# Side-chain swaps in a minibinder against a Rhabditida glutathione transferase

The target is a glutathione transferase from Rhabditida.

Target sequence: MPHYKLMYFNLRGYGEGPRLLLHYAGVPFEDVRVTFEEWPKLKAKMPFRQLPVLEVDGRQIAQSAAICRYLGRQFSKYLVPKCPIEEAMVDAVHDAHKDFQYEIRDYLLISEGFAQGDKDEKVKMLKDVVLPAANKYFGYLRGLLIKSDGTHLVGKTLTWADIVIADNLHSITIIIPTLFDGQPEIKKYVDGILQIPAIKKYIEERPETPF

Starting binder: GREDIEDLFRAPDLRDGLQRYAERLAREGKLTPAQLAMVYFFDEDQARELARRLADSDDPARTAREFLVEQARKLDGEELVDFIGEAARRRRRR

A model of the two together, with the target as the first chain:
């Protein structure tokens, strides 16, 4: 068994997917949580000057999706499908999630204080940009979920993308509490992933973080 | 002021100087906690560019805010989530 060390901030973000995969598989690892104060000195040593980074016996793998695919291949023959078309479909649904996050980025920037915006502007963006983007994206997800009776997006069983997307959508509800309004299939899907026993156990034990 | 900006170029570490200046602006209510968090993440190129703009500016606080908005809009989706998390940590929860 390789020695795994995952480096990320003390946040969920896109570092939580790799953590969840490791916990789902019951695989021990060093969960290194970098502080903002430590990061400037560490940044230059990272492959793309970003976190997360997974070390496997000291060798570094960067990019959160690449890390998830690597881990998925190590732990379960189905977390990354062996069928090349299904593997491509997993990548596509993860890319669609990233497209959704990009479509709502101006709302996130304003609502979180990175850019100026008044209360009326935020309300208008939620109605005119965020919720339509969410409805479009969730429409794609609902179409995929029909084939699995609501439990996973691609193929016959759970993949790494289900875990990443479910955790990320759940975290977005902290900023957008109405995200799942009118979306019971999506909420049920997300809750189902987060209630998987090994995942649920970790969530109960993990450090409390605001996001 | 202009004297404060000139002192940035005399600091032994430009990044430390910019961080201290940004912390002062945040205490004065001229930067949000999210904007301040970004300064801690600056690489050397970002630090040099901000310092250059501050040196040319007649309103350094506004210039800093505009630069930070510009940098925020360049973040990729995962980087944005990192900063959202730190901004949330810096705000008091209710």
């Amino acid at each position: 068994m390789p020695h795994y060390k995952l480096m990320y901030f003390n946040l969920r973000g896109y570092g939580e997917g790799p953590r969840l995969l490791l916990h789902y598989a019951g695989v021990p690892f060093e969960d290194v949580r970098v502080t903002f104060e430590e990061w400037p000195k560490l940044k230059a040593k990272m492959p793309f000057r970003q976190l997360p980074v997974l070390e496997v016996d000291g060798r570094q793998i960067a990019q959160s999706a690449a890390i998830c695919r690597y881990l998925g291949r190590q732990f379960s023959k189905y977390l990354v499908p062996k069928c090349p078309i299904e593997e491509a479909m997993v990548d596509a649904v993860h890319d669609a999630h990233k497209d959704f996050q990009y479509e709502i980025r101006d709302y996130l920037l304003i609502s979180e204080g990175f850019a100026q915006g008044d209360k009326d502007e935020k309300v208008k963006m939620l109605k005119d940009v965020v919720l339509p983007a969410a409805n479009k994206y969730f429409g794609y997800l609902r179409g995929l979920l029909i084939k699995s009776d609501g439990t996973h997006l691609v193929g016959k069983t759970l993949t790494w993308a289900d875990i990443v997307i479910a955790d990320n959508l759940h975290s977005i509800t902290i900023i957008i509490p109405t995200l799942f309004d009118g979306q019971p299939e999506i909420k049920k899907y997300v809750d189902g992933i987060l209630q998987i026993p090994a995942i649920k156990k970790y969530i109960e034990e993990r450090p409390e973080t605001p996001f | 002021g202009r004297e404060d900006i000139e002192d940035l170029f005399r600091a032994p570490d430009l990044r430390d100087g910019l961080q201290r200046y940004a912390e002062r602006l945040a205490r004065e209510g001229k930067l949000t906690p999210a904007q301040l968090a970004m300064v801690y993440f600056f690489d050397e190129d970002q630090a040099r560019e901000l310092a250059r703009r501050l040196a040319d500016s007649d309103d350094p606080a506004r210039t800093a805010r505009e630069f930070l908005v510009e940098q925020a809009r360049k973040l990729d989706g995962e980087e944005l989530v990192d900063f959202i998390g730190e901004a949330a940590r810096r705000r008091r929860r209710r």

Every structure and binding outcome below is a computer prediction, and none of it comes from the bench.

## Q46N and L80D

Making Q46N and L80D together in the starting binder is predicted to impair binding severely. Binder Q46, in helix 4, has no consistent partner on the target, whereas L80, in helix 6, rests against target R105, L108 and F114. After the swaps, the binder can't be placed reliably at all.

The likelier culprit is L80D, since aspartate would have to shed water to sit among largely nonpolar groups, though this design doesn't separate the two swaps. The starting binder remains the parent, meaning the best design so far and the one that receives the next swaps.

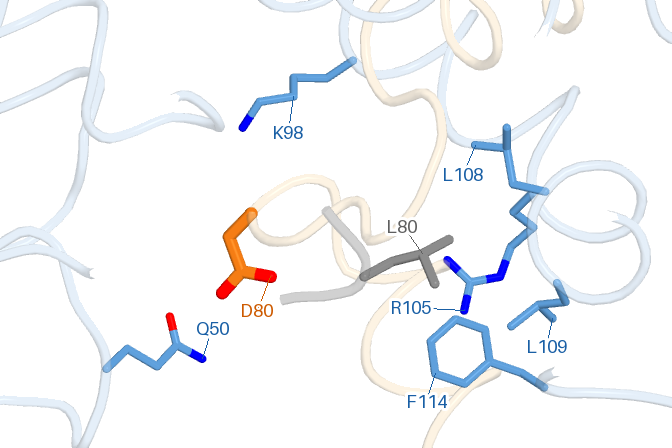
L80D laid onto the parent's pose near target R105, L108 and F114, with the old side chain gray, the new one orange and target residues blue. Dashes in these pictures mark polar contacts in a single prediction; only those that persist from model to model count as bonds in the text.

## L80F and R89E

With L80F and R89E, both in helix 6, computed binding goes down sharply. The phenylalanine still touches target R105 and L108 but trades F114 for L109. The charge reversal at 89 removes a hydrogen bond to the backbone of target N10, leaving the glutamate against target P210.

Contacts also shift along binder helices 3 and 5, which suggests that the binder has to reseat itself, perhaps to fit the larger ring. Either swap could be responsible, and neither is kept.

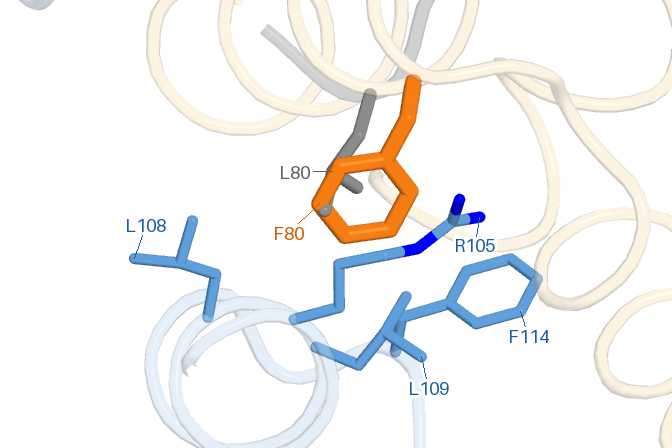
The L80F swap beside target R105, L108, L109 and F114.

## E78Q and V81M

The helix 6 pair E78Q and V81M makes the design far less likely to bind, by the model. In the parent, E78 lies against target Y14, hydrogen-bonds to S64 and forms a salt bridge with K98. Glutamine stays on Y14 and finds the backbone of target L51, but loses both S64 and K98. Methionine at 81 keeps valine's contacts with target Y14 and F211 while giving up G13.

Removing the charge opposite a lysine is a plausible cause, although this pair alone can't assign blame. The parent stays.

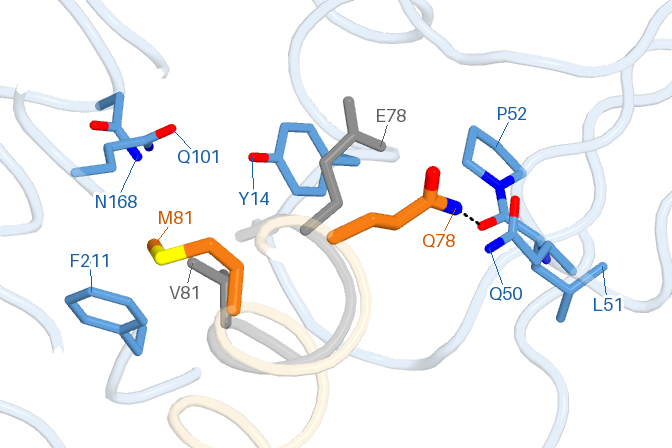
E78Q and V81M among target residues including Y14, L51, Q101 and F211.

## E78Q and E79Q

Predicted binding is reduced when E78Q and E79Q neutralize two neighboring acids early in helix 6. Binder Q78 again loses target S64 and K98, and Q79 gives up the hydrogen bond to target Q50 without finding another stable partner.

Glutamine is about the size of glutamate, so I would suspect charge and hydrogen bonding before bulk. Both designs containing E78Q lose the same salt bridge, which points toward an acid at 78 without isolating its effect. These swaps are dropped too.

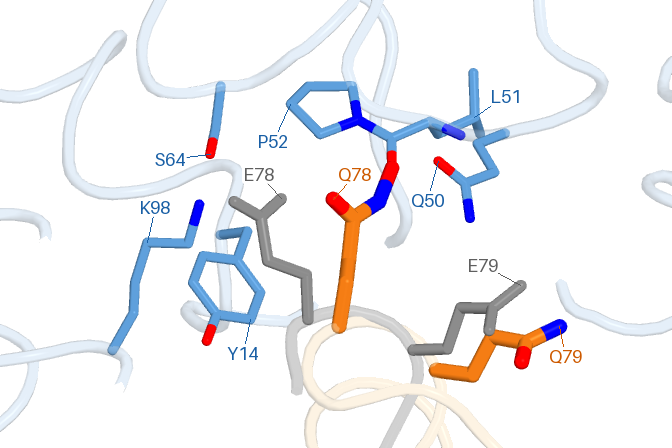
E78Q and E79Q with target Y14, Q50, L51, S64 and K98.

## E86A

On its own, E86A is predicted to be very harmful to the starting binder. E86 sits midway along helix 6 and leans on target F36. With alanine there, the model finds no dependable binding arrangement.

One modest contact doesn't explain so large a drop, so I wouldn't build a chemical rule on it. The parent keeps its glutamate.

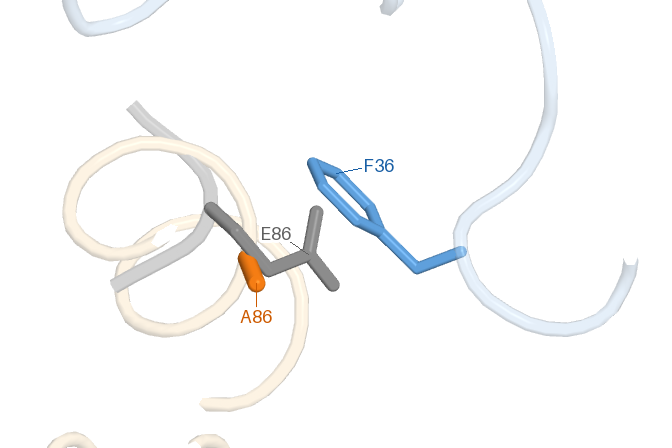
E86A next to target F36.

## V81R and G85P

Combining V81R with G85P greatly reduces predicted binding. Binder V81 normally nestles against target G13, Y14 and F211, while G85, a turn further along helix 6, only grazes target L11, P210 and F211. The new design has no trustworthy pose from which to read contacts.

Both swaps are chemically suspect. Arginine brings a long, charged side chain into an aromatic patch, and proline in mid-helix removes a backbone hydrogen bond and may kink the main binding helix. Neither goes forward.

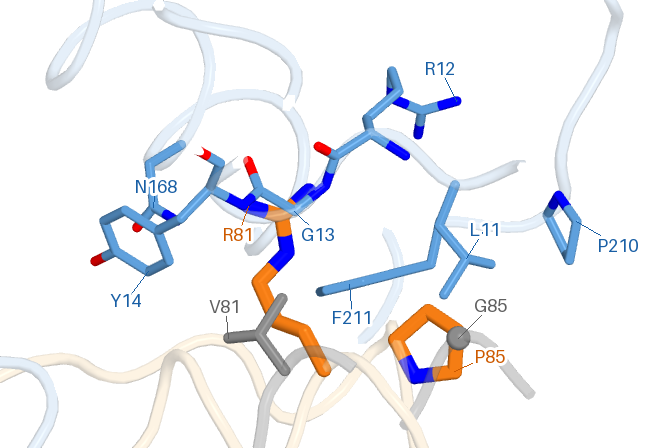
V81R and G85P laid onto the parent's pose near target L11, G13, Y14, P210 and F211.

## V69T and V81M

The pairing of V69T and V81M is predicted to improve binding. In helix 5, threonine preserves valine's branched shape and its contact with target A115, and adds a hydrogen bond to the backbone of target F114. In helix 6, the longer, flexible methionine stays on target Y14 and F211 and reaches Q101 in place of G13. Binder A37 loses contact with target F36.

The gain could come from the hydrogen bond, the packing or both. Since M81 is acceptable here, E78Q looks more suspect in the earlier E78Q and V81M design. This design becomes the parent, carrying both swaps forward.

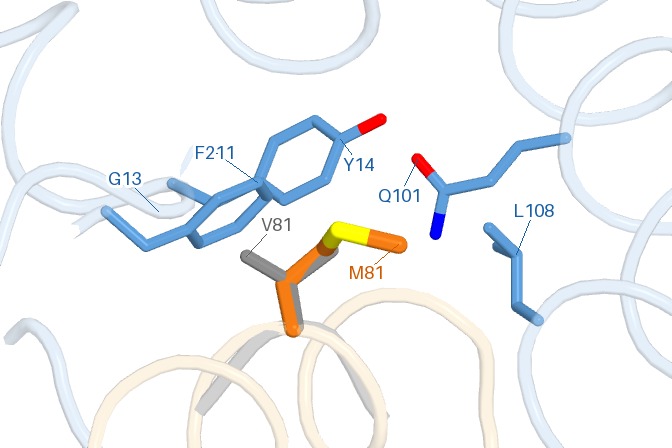
V81M surrounded by target G13, Y14, Q101, L108 and F211.

## E79L

Computed binding falls steeply with E79L on the new parent. Leucine still touches target Q50 but can't reproduce glutamate's hydrogen bond to it. Nearby, binder G77 and M81 both lose target Q101, and binder E78 no longer nestles against target K98.

My reading is that the polar link to Q50 helps position the start of helix 6, a job that nonpolar contact doesn't do. E79 stays.

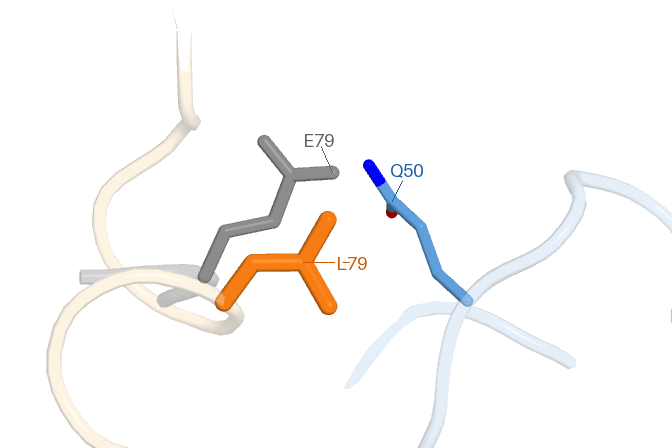
E79L facing target Q50.

## T32V

T32V, in the loop before helix 3, is predicted to impair binding. Threonine hydrogen-bonds to the backbone of target G113, whereas valine, with a methyl in place of the hydroxyl, merely brushes it. Binder A34 also loses G113, and binder F41 comes off target F9 and W39, while new contacts appear with target L109, F114 and P210.

Because the two side chains are so alike in shape, the missing hydroxyl is the natural explanation. The swap is discarded.

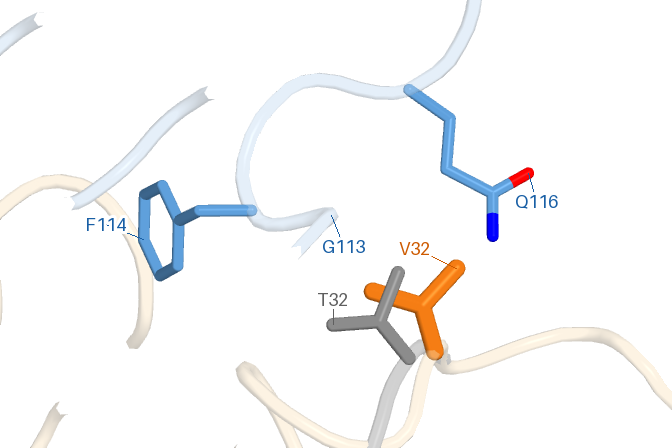
T32V near target G113, F114 and Q116.

## E86W

The model makes the E86W design much less likely to bind than its parent. Glutamate touches only target F36, while tryptophan spreads over target F9, L11, T35 and F36. Further back along the helix, however, binder G77 and M81 lose their hold on target Q101.

The bulky ring may gain its contacts by nudging helix 6 out of position, so more local packing needn't mean a better interface. The parent is unchanged.

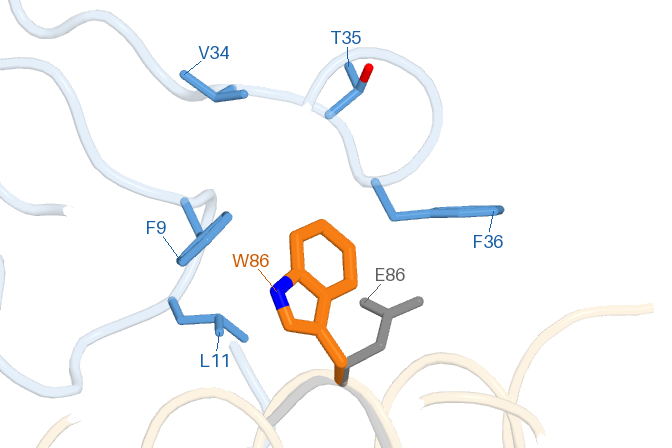
E86W with target F9, L11, T35 and F36.

## A88R

A88R, late in helix 6, is predicted to be helpful. Alanine simply touches target P210. Arginine keeps that contact and is long enough to form a salt bridge with target E112, an acid that binder R91 also engages. Elsewhere, binder M81 picks up target I172, while binder F41 and I84 lose target F9 and L108, respectively.

As a lone swap, this one earns the credit, most plausibly through the added charge pair. It joins T69 and M81 in the new parent.

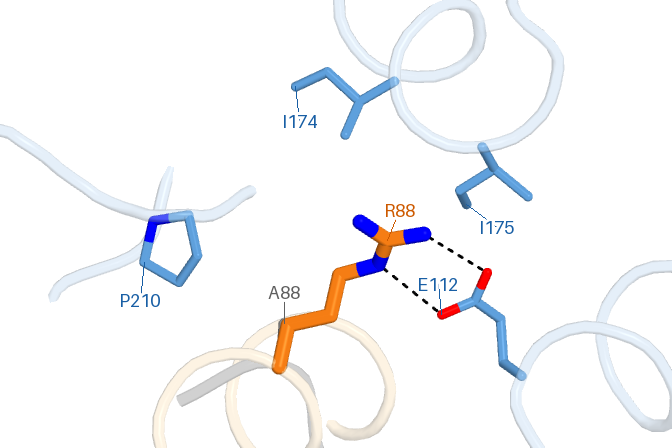
A88R beside target E112, I174, I175 and P210.

## A47R

Predicted binding is essentially unchanged by A47R. This position is in helix 4, and neither alanine nor arginine makes a lasting contact with the target. That suggests the benefit of R88 comes from where its charge sits, more than from making the binder more positive overall. The swap isn't retained.

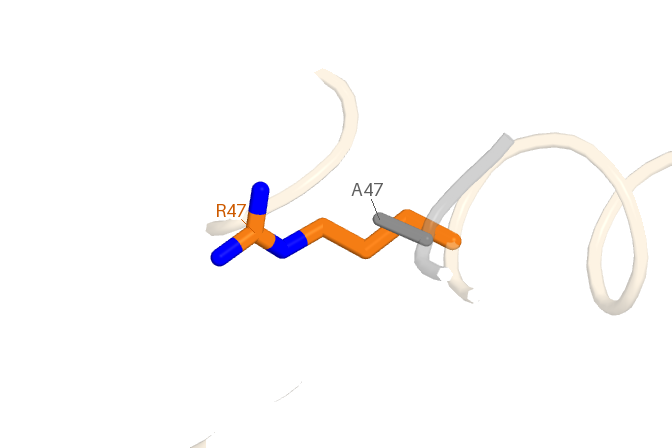
A47R, with no target residue close enough to be drawn.

## L80F

Made alone on the current parent, L80F lowers computed binding. Leucine here contacts target L108 and L109, and phenylalanine keeps both and adds R105. Binder M81 and I84 both gain target L108, but M81 loses target I172 and I84 loses target I175 and F211.

The rigid ring seems to disturb how its helix neighbors fit the hydrophobic surface. It may therefore have contributed to the earlier drop alongside R89E. Leucine stays.

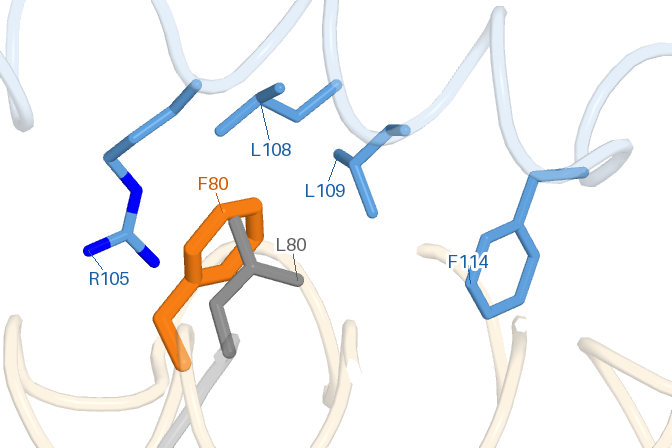
L80F against target R105, L108, L109 and F114.

## E86A on the current parent

With T69, M81 and R88 in place, E86A is predicted to be harmless. Alanine touches target F36, as glutamate does. Binder F41 regains target F9, and binder M81 loses target I172.

This same swap left the starting binder without a reliable pose. The contacts acquired since may hold the complex well enough to absorb it, or the earlier result may reflect a fragile prediction. Either way, a swap's outcome can depend on its parent. With no clear gain, E86 remains.

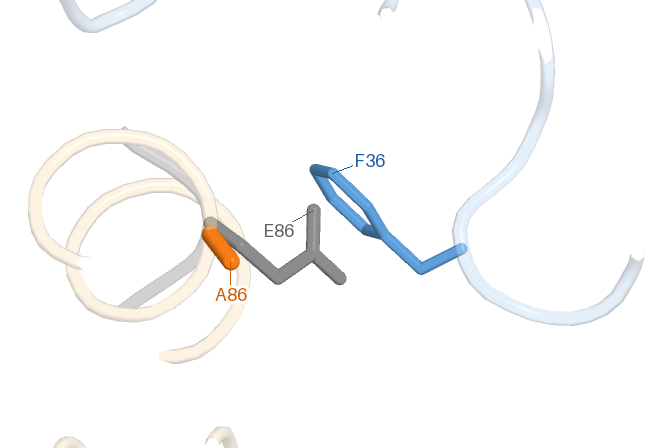
E86A alongside target F36.

## G77D

G77D, at the start of helix 6, leaves computed binding about where it was. Glycine's backbone hydrogen bond to target Q101 gives way to aspartate contacts with target Q101 and Y102, plus a salt bridge to target R105. Meanwhile, binder L80 trades target L108 for R105, and binder M81 loses target I172.

The gains and losses apparently cancel, so a new salt bridge is no guarantee of progress. The swap isn't carried forward.

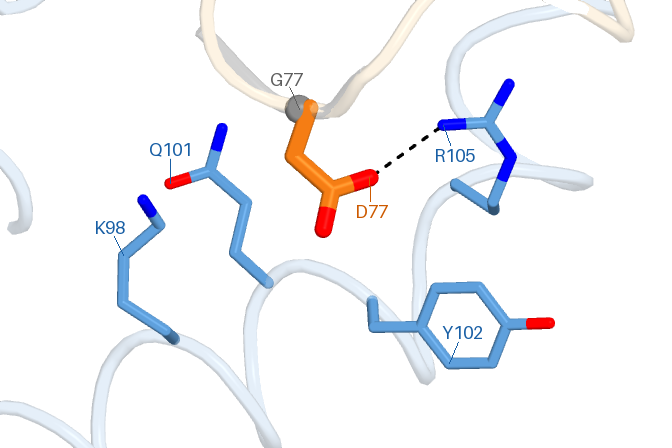
G77D near target K98, Q101, Y102 and R105.

## The resulting binder and what the target wants

The best design overall carries V69T, V81M and A88R. Its predicted binding is greatly improved over the start, and its interface is modelled with confidence.

Final binder: GREDIEDLFRAPDLRDGLQRYAERLAREGKLTPAQLAMVYFFDEDQARELARRLADSDDPARTAREFLTEQARKLDGEELMDFIGEARRRRRRR

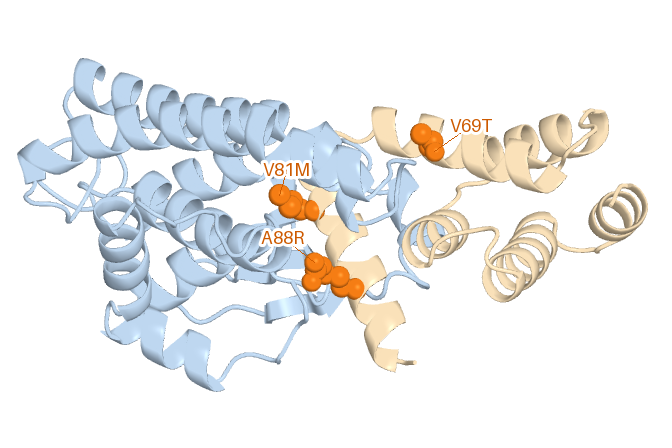
The whole final complex, with the target pale blue, the binder pale orange and the V69T, V81M and A88R side chains as orange spheres.

The predictions favor an interface carried by helix 6, with nonaromatic hydrophobic side chains at its center. Binder L80 covers target L108 and L109, M81 meets target Y14, I172 and F211, and I84 meets target F114, I175 and F211.

Near the start of that helix, they favor acids, with E78 facing target S64 and K98 and E79 facing target Q50. Near its end, they favor arginine at 88, opposite target E112. Outside the helix, threonines at 32 and 69 hydrogen-bond to the target backbone at G113 and F114, although the benefit of T69 can't be separated from that of M81. Binder F41, D82, F83, I84 and R91 also line the interface, but no swap tests them.

The model argues against an aromatic ring at 80, leucine at 79, tryptophan at 86 and removing the hydroxyl at 32. On the weaker evidence of paired swaps, it also disfavors aspartate at 80, glutamine at 78 or 79, arginine at 81, proline at 85 and glutamate at 89. What it favors are additions that reach a nearby partner while leaving helix 6 seated and its polar anchors intact.